Client: The target is ribosome-binding factor A: MKKKSSRLIRINEEIKKELSNLIRTELKDPRVNPMTTVVNVHTTSDLKHCKVFISVLGNEEDKEETVNALNKASSFIRTEIARLINLRNTPELKFIKDDSIEQSIHMSKIIDEISKKDE

My starting antibody Fv, numbered sequentially along each chain, is: VH: EVQLVQSGAELKKPGESLKISCKASGYTFTYFFIVWVRQMPGEGLEWMGSIFPGDSDTRYSLSFEGRVTFSVDKSTTTAYLQWSSLKVSDSAIYYCAREDINLFGPYGFDPWGQGTLVTVSS VL: DIVMTQSPSSLSASVGDRVTITCRASQSIRKALNWYQQKPGKAPKVLIYAASNLQSGIPSRFSGSGSGSHFTLTISSLQPEDFATYYCQENKKLFVATFGQGTKVEIK

This is the structural model for those sequences.
Amino acid sequence: MKKKSSRLIRINEEIKKELSNLIRTELKDPRVNPMTTVVNVHTTSDLKHCKVFISVLGNEEDKEETVNALNKASSFIRTEIARLINLRNTPELKFIKDDSIEQSIHMSKIIDEISKKDE
Amino acid sequence: EVQLVQSGAELKKPGESLKISCKASGYTFTYFFIVWVRQMPGEGLEWMGSIFPGDSDTRYSLSFEGRVTFSVDKSTTTAYLQWSSLKVSDSAIYYCAREDINLFGPYGFDPWGQGTLVTVSS
Amino acid sequence: DIVMTQSPSSLSASVGDRVTITCRASQSIRKALNWYQQKPGKAPKVLIYAASNLQSGIPSRFSGSGSGSHFTLTISSLQPEDFATYYCQENKKLFVATFGQGTKVEIK
């Protein structure tokens, strides 16, 4: 059974926590959709890179614009995260669209429609 | 002090090339957009396009695509606006401005350069 | 794609008057609207960002309101130094901006 570094797990949890709080309370740029959620983060073991999976509830244009804005601001966000969680080697952030929540909702609607047909 | 200082006025003939500059200071150059705005004599402000110095990603308005080129030099924190072949209709004042993408504001164009007057006449 | 329509194109008013300038977008831009002042021979300067936030150093007589497609700039008590042209500008999409055509405010 492989064990993950408790340090890496803790770092991922702290990054996710601070990014989620930053997006919810501090980012007021009108180009960032307010229905934006950090789903998960994956930091490499060398602490150089962090993938941030973002769910944006809205049309495809809003999703692309929000992800693009976050990536353009990623160096600034990295600096803010480093300050907030006091990391000496803060990873580079890459924001990635995650459609898993919307895919789950879509499948639930299909299942509901099939069930209504059988009744 | 956050500043954008533009190069001096230009007097050119049709068909000549031109490169004007916008020197940024007092902030992290790679964290903000540089925006180019044209103002024709007696007229309003017209967005020409934007460049992101952090990765050189560039967008032109449809009116200016193929007509101008934006570039940056990160080592001198300078943005450039360039024409390969000027027309008389390019006579205008050209502004550079900074647009915030660091997500904390202000979200408008601030500051602006002082403008570069370009006059193209035969 | 987004068209910004400013009204009026010009106006004359006396010192102390309340002045209102409107700006309409052809589609919703949420709060991604900024207001600029430009005096003759000078670069524009930002007054209001994100529809209603007053820029640092701008007098409190300036205010902005609106959301979606309908926005206003208000000068509560016009001063002699407010003679200028005022522009609205949207920047809802990254790398894209559109200015209104401007409103010239003349004092007297």

Where does it sit?

Consultant: Against helical residues of the target, including Leu22, Glu26 and much of Glu65 to Glu80, and a loop spanning Leu27 to Pro34. All structures and binding outcomes here are computed, not measured.

Client: Is heavy-chain Asp55Ser a gain, a loss or neutral?

Consultant: A large predicted loss. Asp55, in CDR-H2, forms a salt bridge with target Lys72, and the variant has no reliable pose. Serine is shorter and uncharged, so that charge pairing probably helps anchor the antibody.

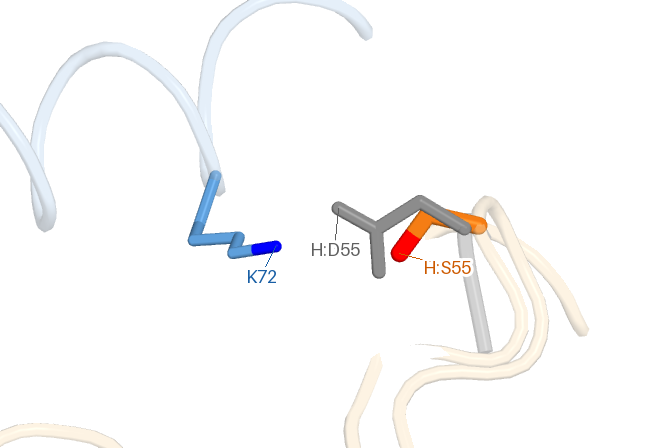
Heavy-chain Asp55Ser beside target Lys72, with the old side chain gray, the new one orange and target residues blue. The close-ups each come from a single predicted structure, whose polar contacts are dashed; the text goes by what most predictions agree on, which may be fewer bonds.

Client: How does heavy-chain Tyr31Glu with light-chain Asn91Trp + Lys92Leu compare with the start?

Consultant: It is predicted to outperform it, so we keep all three. In CDR-H1, Glu31 still lies against target Ser75 and Phe76, but hydrogen-bonds to Ser75 instead of Thr79. In CDR-L3, Trp91 rests on target Pro30 and Arg31, where asparagine only grazes Arg31; Leu92 makes little contact. A broad ring suits proline and arginine surfaces, though no single mutation can take the credit.

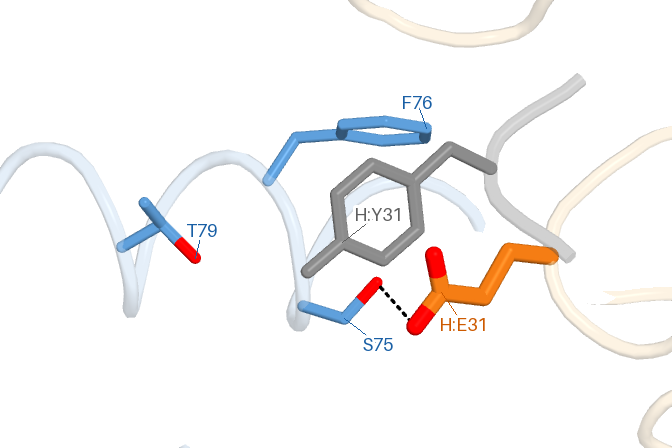
Heavy-chain Tyr31Glu with target Ser75, Phe76 and Thr79.

Client: Does heavy-chain Phe33Val + Phe52Val with light-chain Arg30Thr make a better or worse binder?

Consultant: A much worse one, by prediction. Both phenylalanines pack against target Lys72; Val52 still reaches it, but Val33 does not. In CDR-L1, Thr30 loses arginine's hydrogen bond to the target's Pro30 backbone. The salt bridge from heavy-chain Glu99 to target Arg31 also goes. The shorter side chains probably loosen both parts of the site.

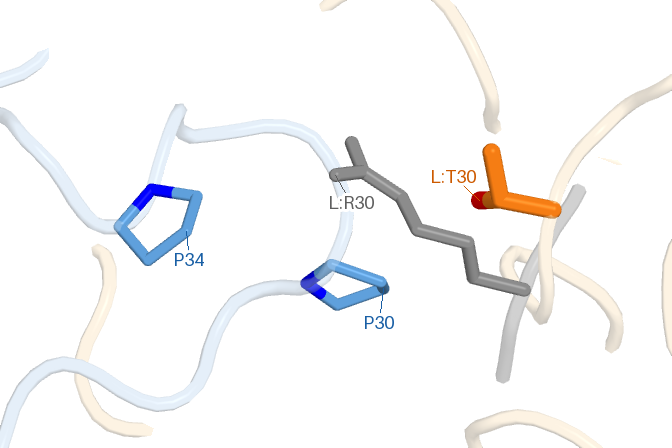
Light-chain Arg30Thr with target Pro30 and Pro34.

Client: Should heavy-chain Asn102Trp + Phe104Asn with light-chain Leu94Ser go forward?

Consultant: No; the set is expected to undermine binding severely, and no dependable pose emerges. Beforehand, Asn102 in CDR-H3 touches target Phe76, Phe104 covers Leu22, Glu26 and Leu27, and light-chain Leu94 contacts Arg31, Asn68 and Ala69. Making two hydrophobic contacts polar could be responsible, as could crowding by tryptophan.

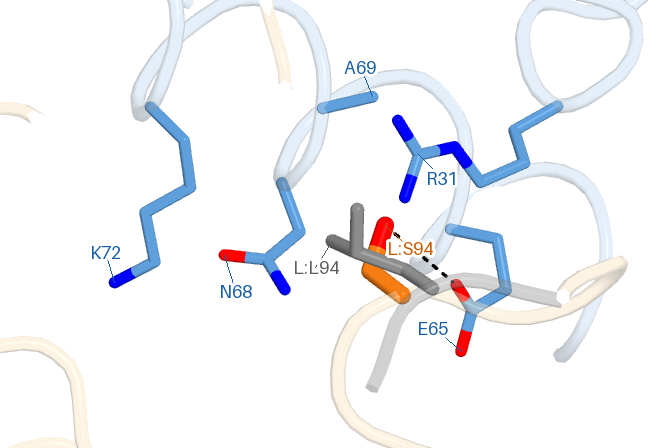
Light-chain Leu94Ser with target Arg31, Glu65, Asn68, Ala69 and Lys72.

Client: How would you label light-chain Phe95Leu?

Consultant: A predicted gain, and it stays. This CDR-L3 phenylalanine packs on target Lys72, whereas leucine only brushes it. The contacts do not explain the improvement.

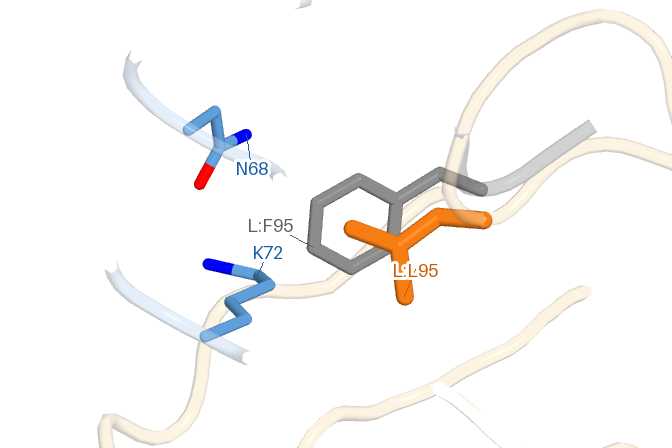
Light-chain Phe95Leu with target Asn68 and Lys72.

Client: How does heavy-chain Leu103Thr compare with the best design so far?

Consultant: Its predicted binding falls far short. Leu103, in CDR-H3, nestles among target Leu27, Asp29, Val32 and Ala73. Threonine keeps only Leu27 and Asp29. I infer that its hydroxyl is poorly suited to this largely nonpolar pocket.

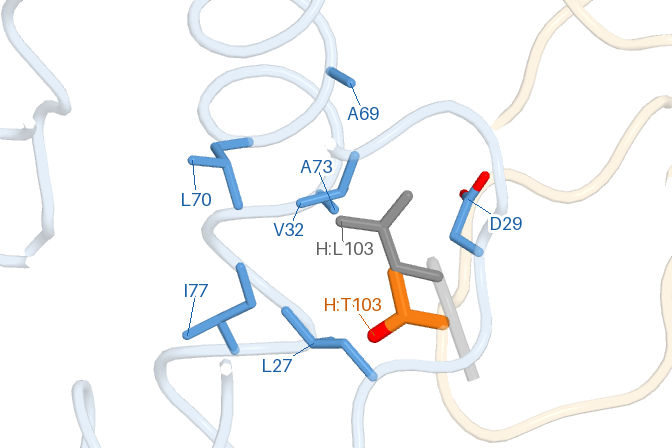
Heavy-chain Leu103Thr with target Leu27, Asp29, Val32, Ala69, Leu70, Ala73 and Ile77.

Client: Is heavy-chain Glu31Tyr + Phe52His with light-chain Leu92Lys better or worse?

Consultant: Worse, in the predictions. Tyr31 returns to hydrogen-bonding with target Thr79 rather than Ser75, His52 still meets Lys72, and Lys92 remains peripheral. Heavy-chain Phe32 loses target Phe76, and heavy-chain Asp57 loses its hydrogen bond to Asn68, though CDR-H3 gains contacts. Histidine may cushion the lysine less well, but the two reversions could equally be responsible.

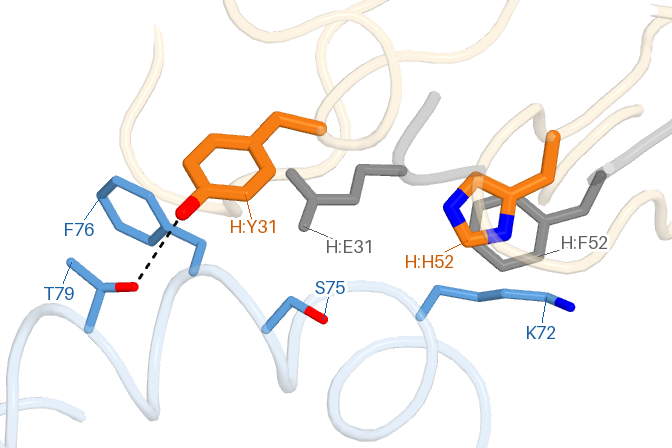
Heavy-chain Glu31Tyr + Phe52His with target Lys72, Ser75, Phe76 and Thr79.

Client: Should light-chain Lys31Asn be included?

Consultant: Yes; it is predicted to boost binding, so it carries forward. Lys31, in CDR-L1, has no stable target contact, and asparagine just grazes target Pro30, while light-chain Lys93 slips off Glu65. Removing positive charge near a loop bearing Lys28 and Arg31 might help, but the contacts offer no clear reason.

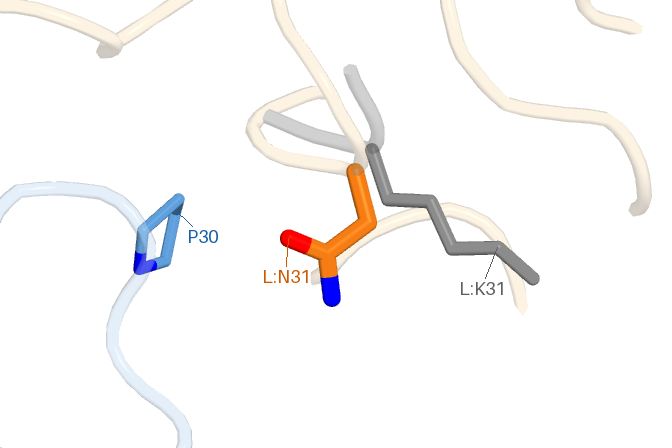
Light-chain Lys31Asn beside target Pro30.

Client: Gain, loss or neutral for heavy-chain Phe33Glu + Phe52Met with light-chain Leu94Ile?

Consultant: A large predicted loss, with no trustworthy pose. Both rings against target Lys72 disappear, and isoleucine changes the shape of the side chain meeting Arg31, Asn68 and Ala69. Glutamate could in principle pair with the lysine, but aromatic packing along its hydrocarbon stem may matter more. This round cannot separate the three effects.

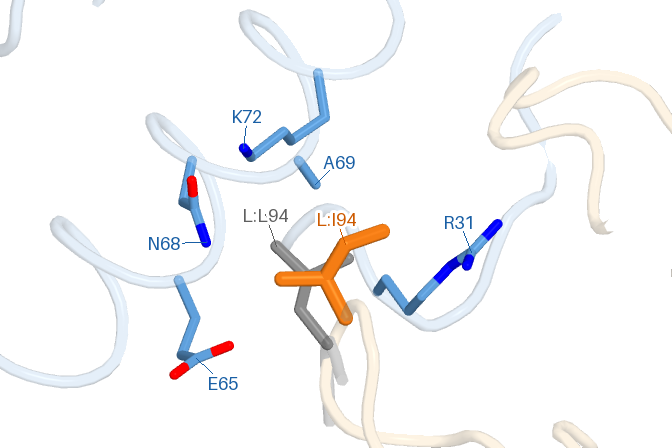
Light-chain Leu94Ile with target Arg31, Glu65, Asn68, Ala69 and Lys72.

Client: Where does heavy-chain Glu31Gly + Phe52Tyr + Ile101Asn stand against the best design so far?

Consultant: It falls short in predicted affinity. Gly31 gives up target Ser75 and Phe76. Tyr52 and Asn101 both hydrogen-bond to the target's Lys72 backbone, but isoleucine's packing on Lys72 and Ala73 is lost, as are hydrogen bonds elsewhere to Asn68 and Arg31. The new bonds apparently do not repay those losses.

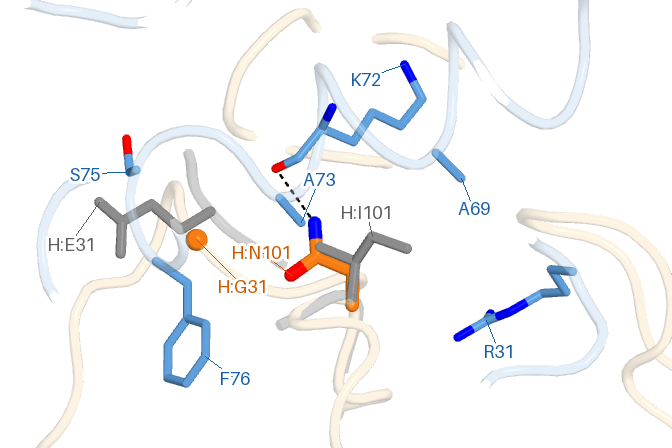
Heavy-chain Ile101Asn + Glu31Gly with target Arg31, Ala69, Lys72, Ala73, Ser75 and Phe76.

Client: Does heavy-chain Asp100Ser + Leu103Val + Gly105Ser make it better or worse?

Consultant: A better binder, as modelled, and all three stay. Ser100 preserves the backbone hydrogen bond to target Arg31, and Ser105 makes no steady contact. Val103 keeps most of leucine's pocket, exchanges Leu70 for Ile77 and adds backbone-to-backbone hydrogen bonds with target Lys28 and Asp29. Heavy-chain Pro106 now packs on those two residues too. Valine is shaped like threonine but nonpolar, which suggests that polarity hurts at 103 more than small size, although valine is never tested alone.

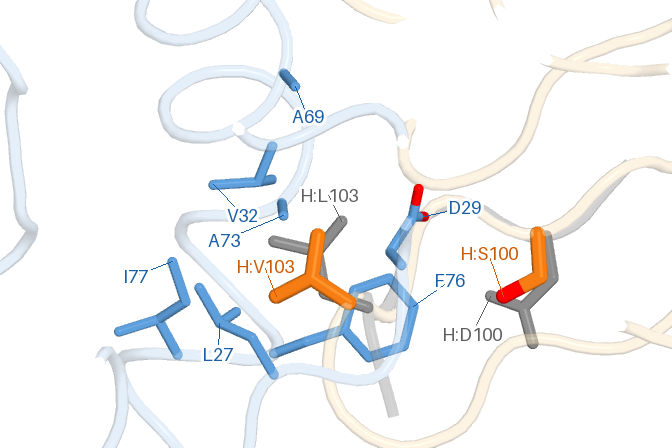
Heavy-chain Leu103Val + Asp100Ser with target Leu27, Asp29, Val32, Ala69, Ala73, Phe76 and Ile77.

Client: Should heavy-chain Glu99Met go in?

Consultant: No; it is expected to weaken binding. Glu99, in CDR-H3, forms a salt bridge with target Arg31, which methionine scarcely reaches. The lengths are similar, so the missing charge is the likely cause.

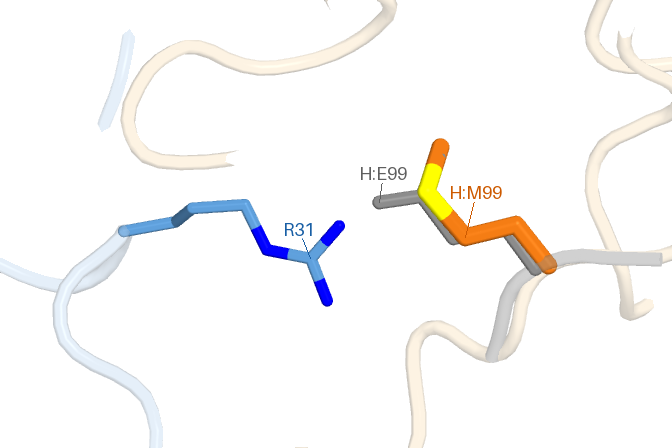
Heavy-chain Glu99Met beside target Arg31.

Client: What label does heavy-chain Glu31Gln + Phe33Asn + Val103Lys get?

Consultant: A large predicted loss. Gln31 keeps its packing but drops the hydrogen bond to target Ser75, and Asn33 leaves Lys72. Lys103 retains only target Leu27 and loses the backbone bonds. A long, charged side chain probably cannot settle into that pocket, though the other mutations may contribute.

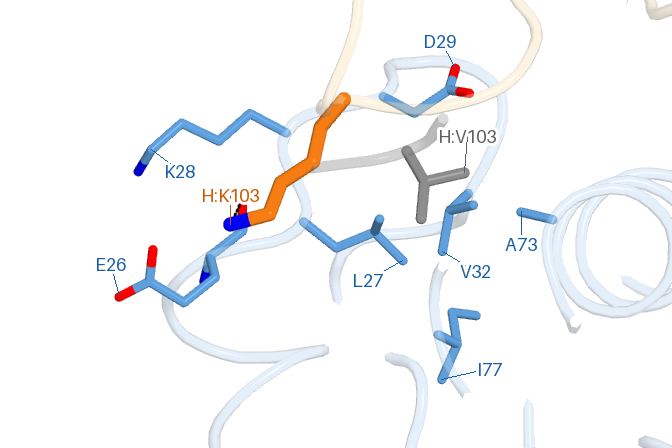
Heavy-chain Val103Lys with target Glu26, Leu27, Lys28, Asp29, Val32, Ala73 and Ile77.

Client: How does heavy-chain Pro106Asp compare?

Consultant: It trails the best design so far in predicted binding. Pro106 lies against target Lys28 and Asp29, while aspartate holds no lasting contact, even with the lysine. Proline may both supply a packing surface and stiffen CDR-H3.

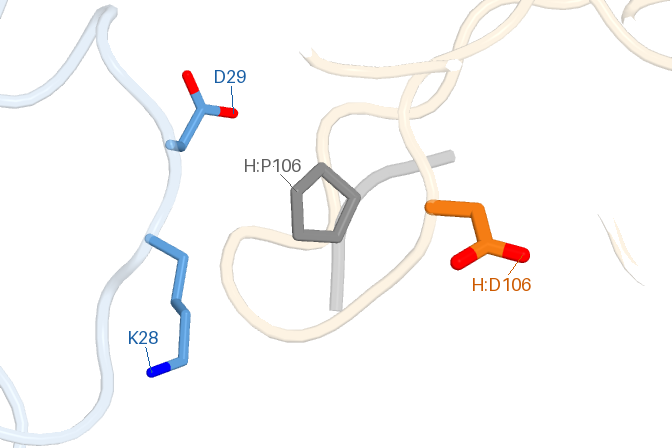
Heavy-chain Pro106Asp with target Lys28 and Asp29.

Client: Which design is best overall?

Consultant: The one combining heavy-chain Tyr31Glu + Asp100Ser + Leu103Val + Gly105Ser with light-chain Lys31Asn + Asn91Trp + Lys92Leu + Phe95Leu. It is predicted to bind far better than the start, with a confidently modelled interface: VH: EVQLVQSGAELKKPGESLKISCKASGYTFTEFFIVWVRQMPGEGLEWMGSIFPGDSDTRYSLSFEGRVTFSVDKSTTTAYLQWSSLKVSDSAIYYCARESINVFSPYGFDPWGQGTLVTVSS VL: DIVMTQSPSSLSASVGDRVTITCRASQSIRNALNWYQQKPGKAPKVLIYAASNLQSGIPSRFSGSGSGSHFTLTISSLQPEDFATYYCQEWLKLLVATFGQGTKVEIK

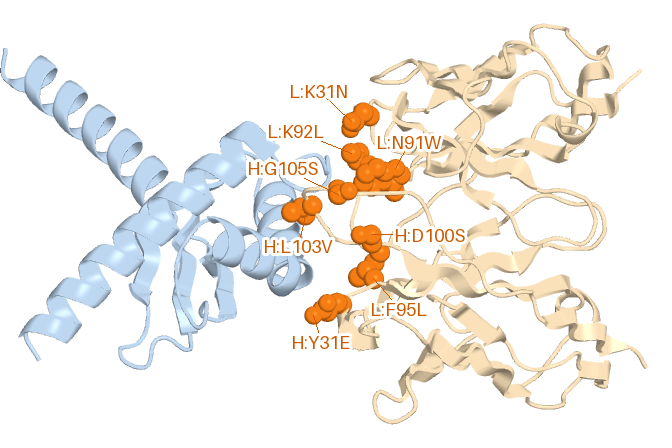
The final complex, with the target pale blue, the binder pale orange and side chains differing from the start as orange spheres.

Client: What does this target want from a binder?

Consultant: The predictions favor acidic partners for two basic target residues: heavy-chain Asp55, accompanied by Asp57, for Lys72, and heavy-chain Glu99 for Arg31. They favor a nonpolar side chain at heavy-chain 103 between the target's loop and helix, with Pro106 against the loop.

Evidence from combined mutations is less certain, but supports heavy-chain Phe33, Phe52 and Ile101 around target Lys72, Glu31 at Ser75 and Phe104 on the leucine patch. It likewise supports light-chain Arg30, Trp91 and Leu94 around target Pro30 and Arg31. Avoid neutralizing heavy-chain Asp55 or Glu99, putting polar or charged groups at 103, or stripping the heavy-chain rings from around Lys72.